User: The target is a dinitrogenase iron-molybdenum cofactor biosynthesis domain-containing protein from Thermoproteota: MSSGGGPPPWSGGRGGGRGRGAGGGWGRGRGWGGWGPPPPPPQLPQVPPPAPGVVRVAVATVDPSGLSSMVSPRFARAPYITLVDVANGSVIWLYPVKNPFETFPRGAGVSLAQWLIQVGCRVAVGTRFGPNIAAVLSQAGVEMRVVPPGTRVVDALRLLGLVR

The starting nanobody, numbered sequentially, is: QVQLQESGGGLVQAGGSLRLSCAASGNHGNLANYGWYRQAPGKEREFVAGIVEGRTVYADSVKGRFTISRDNAKNTVYLQMNSLKPEDTAVYYCAAYDLSYERPYWGQGTQVTVSS

Co-folded model of the target and the binder:
Amino acid sequence: MSSGGGPPPWSGGRGGGRGRGAGGGWGRGRGWGGWGPPPPPPQLPQVPPPAPGVVRVAVATVDPSGLSSMVSPRFARAPYITLVDVANGSVIWLYPVKNPFETFPRGAGVSLAQWLIQVGCRVAVGTRFGPNIAAVLSQAGVEMRVVPPGTRVVDALRLLGLVR
Amino acid sequence: QVQLQESGGGLVQAGGSLRLSCAASGNHGNLANYGWYRQAPGKEREFVAGIVEGRTVYADSVKGRFTISRDNAKNTVYLQMNSLKPEDTAVYYCAAYDLSYERPYWGQGTQVTVSS
Repeated sequence: MSSGGGPPPWSGGRGGGRGRGAGGGWGRGRGWGGWGPPPPPPQLPQVPPPAPGVVRVAVATVDPSGLSSMVSPRFARAPYITLVDVANGSVIWLYPVKNPFETFPRGAGVSLAQWLIQVGCRVAVGTRFGPNIAAVLSQAGVEMRVVPPGTRVVDALRLLGLVR
Repeated sequence: QVQLQESGGGLVQAGGSLRLSCAASGNHGNLANYGWYRQAPGKEREFVAGIVEGRTVYADSVKGRFTISRDNAKNTVYLQMNSLKPEDTAVYYCAAYDLSYERPYWGQGTQVTVSS
């Protein structure tokens, strides 16, 4: 354990490469995740894994407004993915992230699904799921939940029994 | 770029109090979510307290004893810890999420040791 030095041990995402060791963006000034070194090639957003007992929910959203954002009509090409950490029926953290795969020429669904798995999502929420992303999420055991278009994040979470 | 710095940790007797501070400096985008996490030796990180869209939330183990608050003028988040117990001994990390840059930030941690 650190006496005040390096980043927390749990930080850093993994995409089959070594995101950055102790910390990535969670780990101040570490790795090439965008915190201090010269700009690297485009990278996945650095999101720490959920703490034990936390359910991470990925919601495809139209903007970064958090709980009041609307669920996007597209999942894989949504402009944002809002990650919501839920414990004991309460939202304990929000990570509204710009979807880096929104404009991919091909493979947006598979790429987004792989990232959601990497960051520890257990539930994905959208208005529909395309076959490519659904196949990857299903094989990884990520639950896919569908809500009506225009549903706000907070209302989707309530409808699905994830928050009170 | 935002830098978070915790302070206020130290050694305290069981039943005592400490106030942790987390000061944000640097390029201050829209810092929205704030939180405190802790990690004891050999254990996984656990959530302690947070402010999510203006609402406070607490882990069951600290509810009623700890209070999280924010001073926007000072860009500082506080964790008031009362009725401390030996099981509260851990490194405490503050965290924030910047909506404008869509990036999370963590502090370096501050040690809290509660002696019996």

Advisor: All structures and binding effects here are predictions from modelled interfaces, not measurements.

User: What does R103N do? The binder's R103, in CDR3, has no steady contact with the target.

Advisor: It is expected to reduce affinity sharply, and no reliable binding pose emerges. The contacts don't explain this, though the arginine may support the loop's shape.

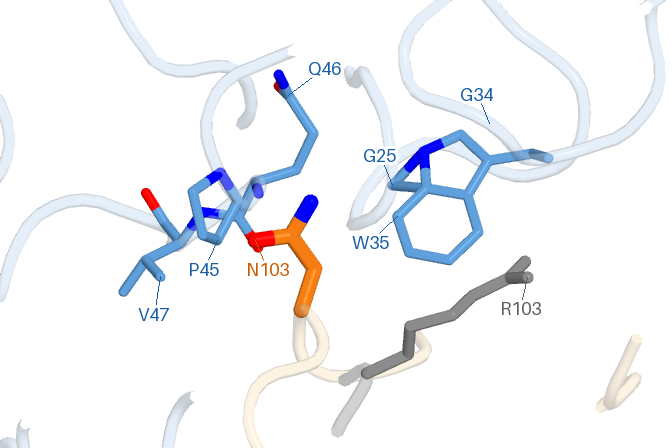
R103N overlaid on the starting pose near target P45, Q46 and V47, with the old side chain gray, the new one orange and target residues blue. The close-ups each come from a single predicted structure, whose polar contacts are dashed; the text goes by what most predictions agree on, which may be fewer bonds.

User: And A32L in CDR1? The alanine has no consistent partner on the target.

Advisor: This change is expected to enhance affinity. L32 reaches the target's P96, probably adding a hydrophobic contact that alanine is too short to make, although binder N33 stops touching target L94. The variant becomes the template, the best design so far, on which further changes are made.

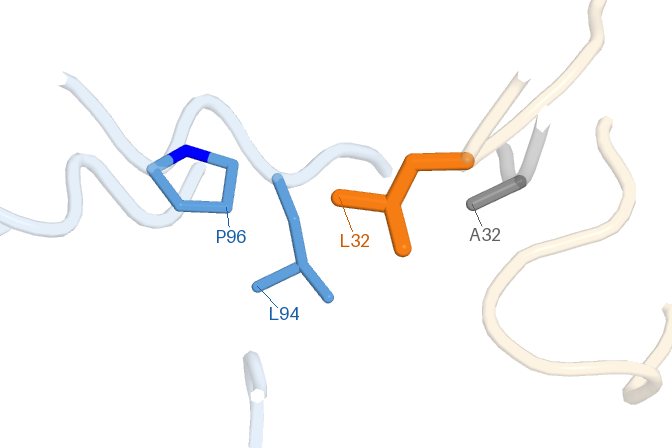
A32L with target L94 and P96.

User: In CDR3, Y97 lies against target Y95 and P96 and hydrogen-bonds to the P96 backbone. What about Y97V?

Advisor: Predicted affinity falls steeply, with no dependable pose. Valine likely cannot replace the ring's reach and broad packing surface.

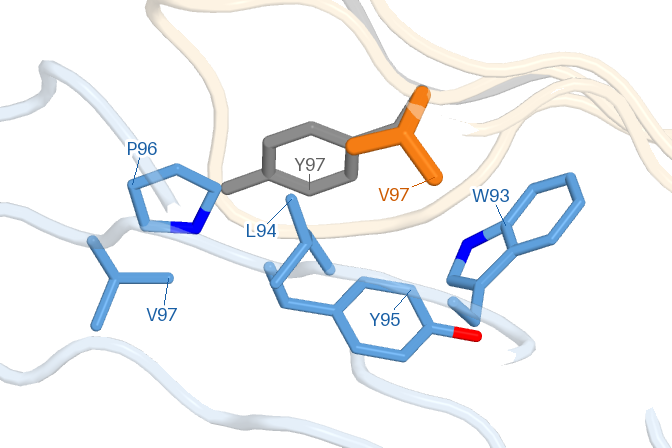
Y97V overlaid on the template's pose, with target Y95 and P96.

User: G35 in CDR1 only grazes target W93. How does G35M fare?

Advisor: A large loss of affinity is expected, and the complex cannot be modelled with confidence. There may be no room for a long side chain beside that tryptophan.

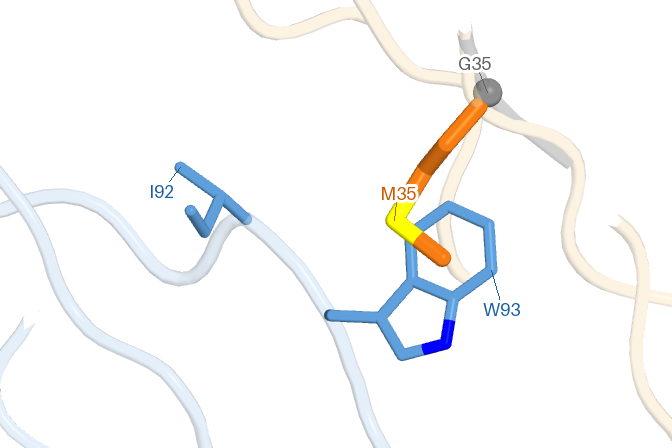
G35M overlaid on the template's pose, with target I92 and W93.

User: What happens with A95S? This CDR3 alanine rests on target W93.

Advisor: The change is expected to reduce affinity greatly, leaving no convincing pose. A hydroxyl may be poorly tolerated where a nonpolar methyl meets the aromatic ring.

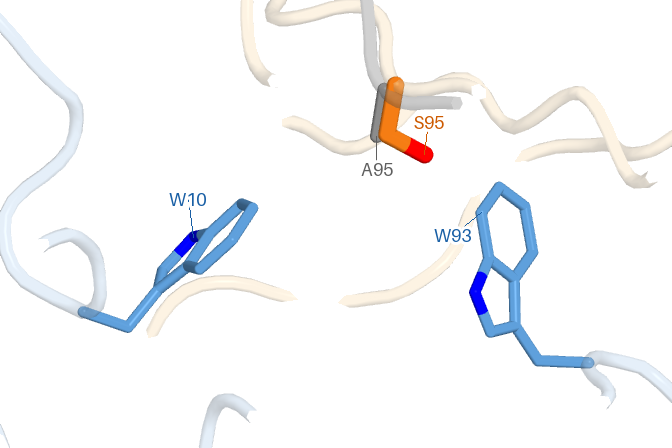
A95S overlaid on the template's pose, with target W10 and W93.

User: In CDR2, V57 touches target I92. What does V57I do?

Advisor: Affinity is predicted to drop heavily, and the pose becomes uncertain. Isoleucine is just one carbon larger, which suggests a tight fit here.

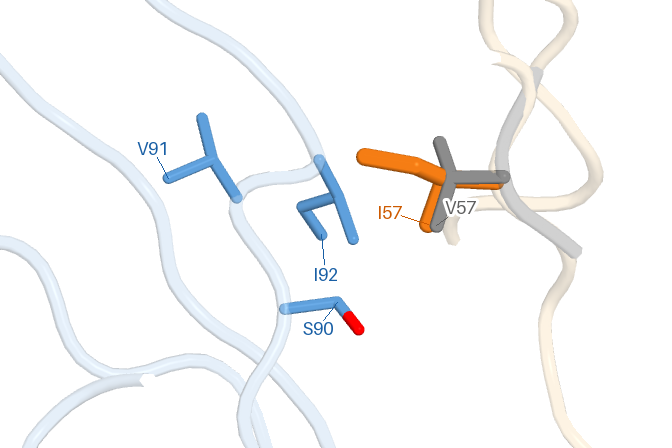
V57I with target S90, V91 and I92.

User: And V52I, also in CDR2, where valine sits against target I92 and L94?

Advisor: This too is expected to reduce affinity markedly, with no trustworthy pose. The extra carbon may crowd the target's strand.

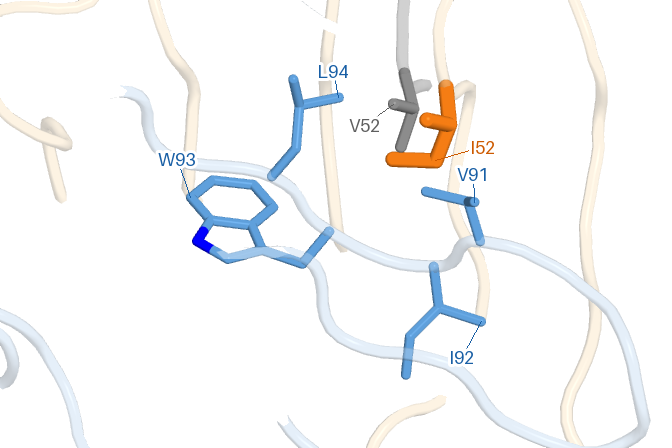
V52I with target I92, W93 and L94.

User: E53 in CDR2 hydrogen-bonds to the backbone of target L67 and touches L67 and L94. What about E53D?

Advisor: Enhanced affinity is expected, making this the new template. D53 keeps the hydrogen bond and the L94 contact but no longer packs against L67. Elsewhere, binder N33, Y37 and Q39 gain contacts with target L94, W93 and W10, respectively. The shorter acid may let the surfaces settle closer while holding the same bond.

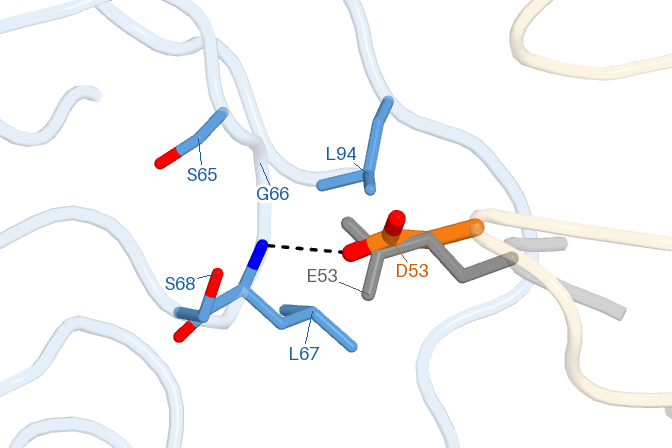
E53D with target L67 and L94.

User: Y34 in CDR1 just brushes target W93. How does Y34E do?

Advisor: It is expected to enhance affinity and joins the template. E34 hardly touches W93 either, so the contacts don't account for the gain.

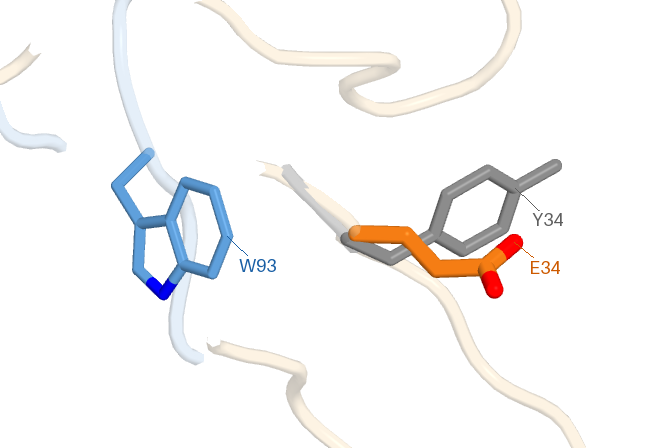
Y34E with target W93.

User: N33 in CDR1 contacts target W93 and L94 and hydrogen-bonds to the L94 backbone. What does N33V do?

Advisor: The prediction is a severe reduction in affinity, without a credible pose. Valine's side chain cannot form hydrogen bonds, and its branching may fit badly against the strand.

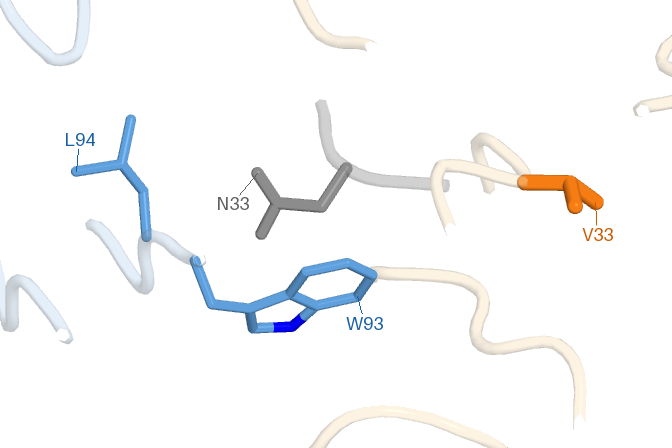
N33V overlaid on the template's pose, with target W93 and L94.

User: Back at the binder's V57, which touches target I92, what about V57M?

Advisor: It is expected to reduce affinity substantially. The pose shifts, and methionine leaves I92, only skimming target S90 and V91. Together with V57I, this suggests the site suits nothing larger than valine.

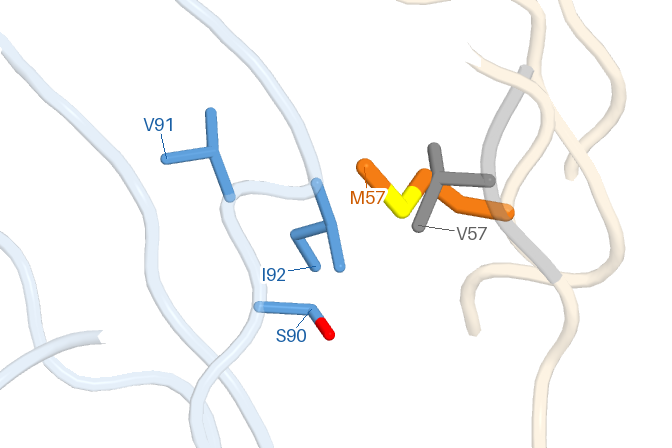
V57M with target S90, V91 and I92.

User: E102 in CDR3 lies along target V97 and K98 and hydrogen-bonds to the K98 backbone. And E102R?

Advisor: Much weaker binding is predicted, and no pose is well supported. Reversing the charge puts arginine beside a lysine, which plausibly causes repulsion and disrupts the backbone bond.

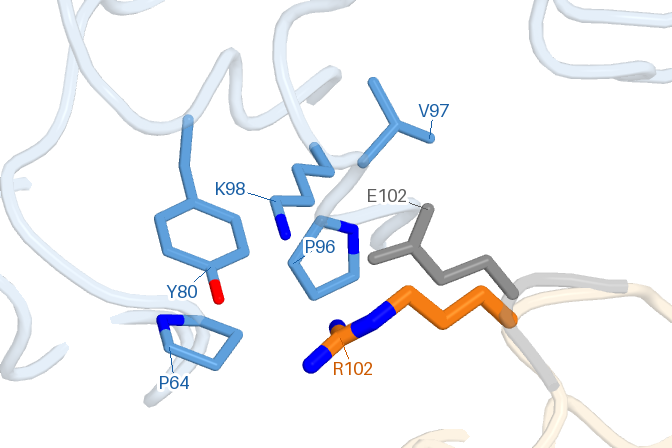
E102R with target V97 and K98.

User: What about N33S? The binder's asparagine still touches target W93 and L94 and bonds to the L94 backbone.

Advisor: The change is expected to reduce affinity, though less than N33V. Serine keeps the hydrogen bond and the W93 contact but loses the packing on L94. Binder F47 also loses target W93, and binder P104 loses target P48. Hydrogen bonding probably explains its advantage over valine, while asparagine may fill the site better.

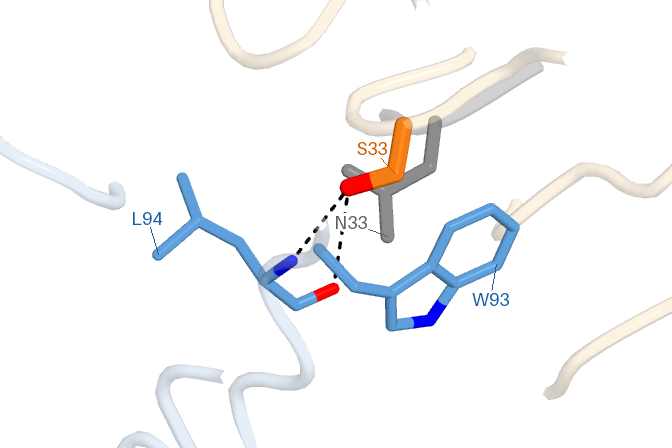
N33S with target W93 and L94.

User: P104 in CDR3 rests against target Q46 and P48. How does P104Q fare?

Advisor: It is expected to enhance affinity greatly and is carried into the template. Q104 gives up Q46, keeps P48, reaches target W93 and Y95, and hydrogen-bonds to W93. Binder D60 picks up target N88, while binder N33 loses its packing on target L94. Glutamine likely helps by spanning the proline-rich loop and the strand, with a polar tip that proline lacks.

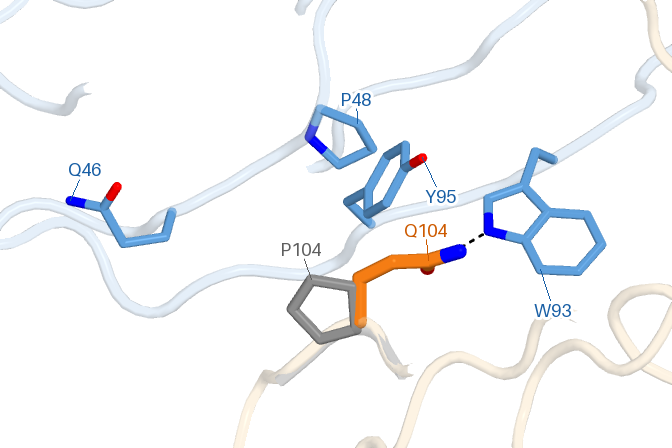
P104Q with target Q46, P48, W93 and Y95.

User: L99 in CDR3 touches target P96. What does L99F do?

Advisor: Reduced affinity is expected. Phenylalanine contacts target P64 instead of P96. Binder D60 loses target N88, although binder N33 regains target L94. The ring may be too bulky to sit where leucine does.

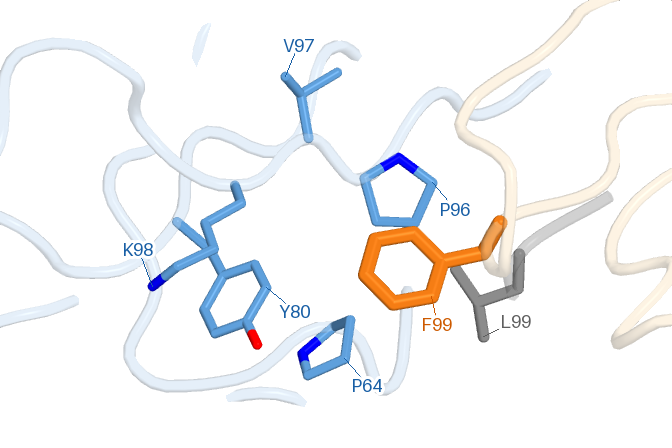
L99F with target P64 and P96.

User: What does Y97V do on the current template? The tyrosine still lies against target Y95 and P96 and bonds to the P96 backbone.

Advisor: Once more, it is expected to reduce affinity sharply. In a shifted pose, valine touches target W93 and Y95 but loses P96 and the hydrogen bond. Binder D60, L99 and E102 lose target N88, P96 and V97, respectively, so the tyrosine appears to hold much of CDR3 in place.

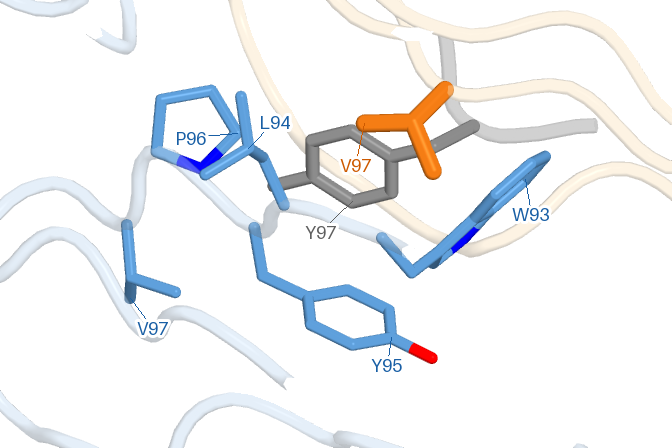
Y97V with target W93, Y95 and P96.

User: The binder's Q104 touches target P48, W93 and Y95 and hydrogen-bonds to W93. What about Q104L?

Advisor: Predicted affinity drops a long way. Leucine touches the same residues but lacks the hydrogen bond, and the pose moves. Framework Q39 and R45 lose target W10, and R45 loses its bond to the target's P49 backbone. New contacts from binder N33 to target L94 and binder L99 to target P64 don't compensate. Glutamine's amide therefore seems to matter beyond simply filling space.

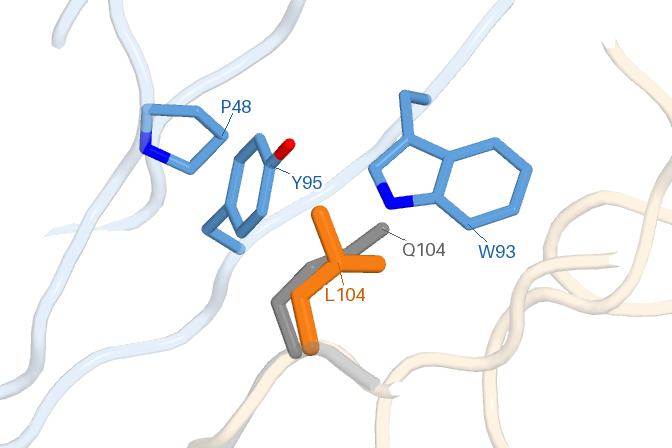
Q104L with target P48, W93 and Y95.

User: And L99I, where the binder's leucine touches target P96?

Advisor: Affinity is expected to stay about the same, so the template keeps leucine. Isoleucine preserves the P96 contact, and binder N33 regains target L94. An aliphatic side chain of this size seems sufficient.

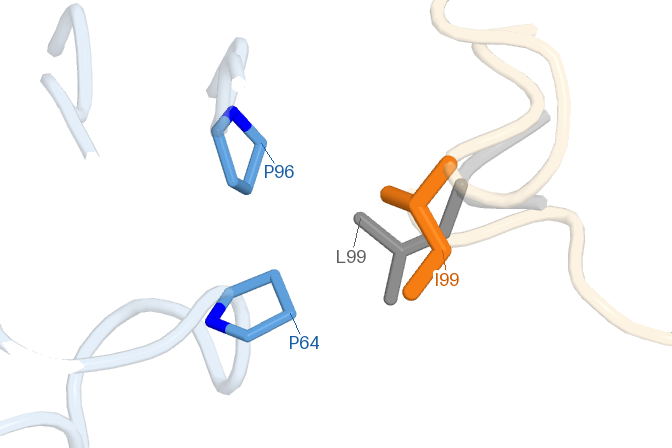
L99I with target P64 and P96.

User: Which design comes out best overall?

Advisor: The one carrying A32L, Y34E, E53D and P104Q. It has a confidently modelled interface and is expected to bind far more tightly than the starting nanobody.

Its sequence is: QVQLQESGGGLVQAGGSLRLSCAASGNHGNLLNEGWYRQAPGKEREFVAGIVDGRTVYADSVKGRFTISRDNAKNTVYLQMNSLKPEDTAVYYCAAYDLSYERQYWGQGTQVTVSS

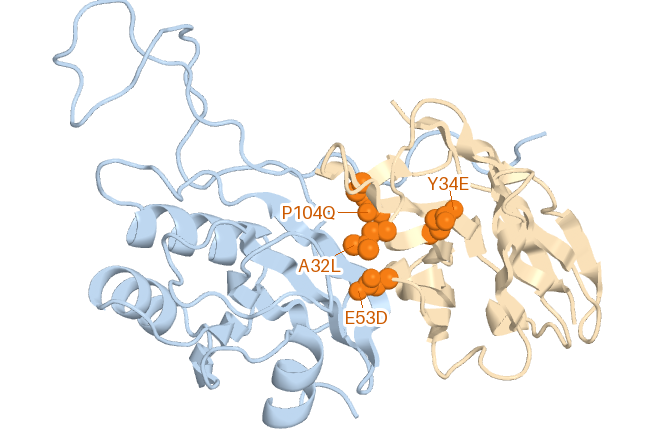
The whole final complex, with the target pale blue, the binder pale orange and side chains that differ from the start as orange spheres.

User: What does this target want from a binder?

Advisor: The predictions favor close packing along the target's I92 to K98 stretch, centered on W93 and secured by hydrogen bonds. On the binder, that means asparagine at 33 for the L94 backbone, tyrosine at 97 for P96, glutamate at 102 for K98 and glutamine at 104 for W93. Aspartate at 53 is preferred for bonding to the target's L67 backbone.

They also favor carefully sized nonpolar residues: leucine at 32 and leucine or isoleucine at 99 against target P96, valines at 52 and 57 against target I92, and alanine at 95 and glycine at 35 beside target W93. Framework Q39, R45, Y93 and W106 surround the target's W10, though their importance is untested. The binder's E34 and R103 are favored for reasons the contacts don't reveal.

The changes to avoid, according to the predictions, are added bulk at 35, 52 or 57, an aromatic ring at 99, a hydroxyl at 95, a positive charge at 102, and aliphatic replacements for the hydrogen-bonding residues at 33, 97 and 104.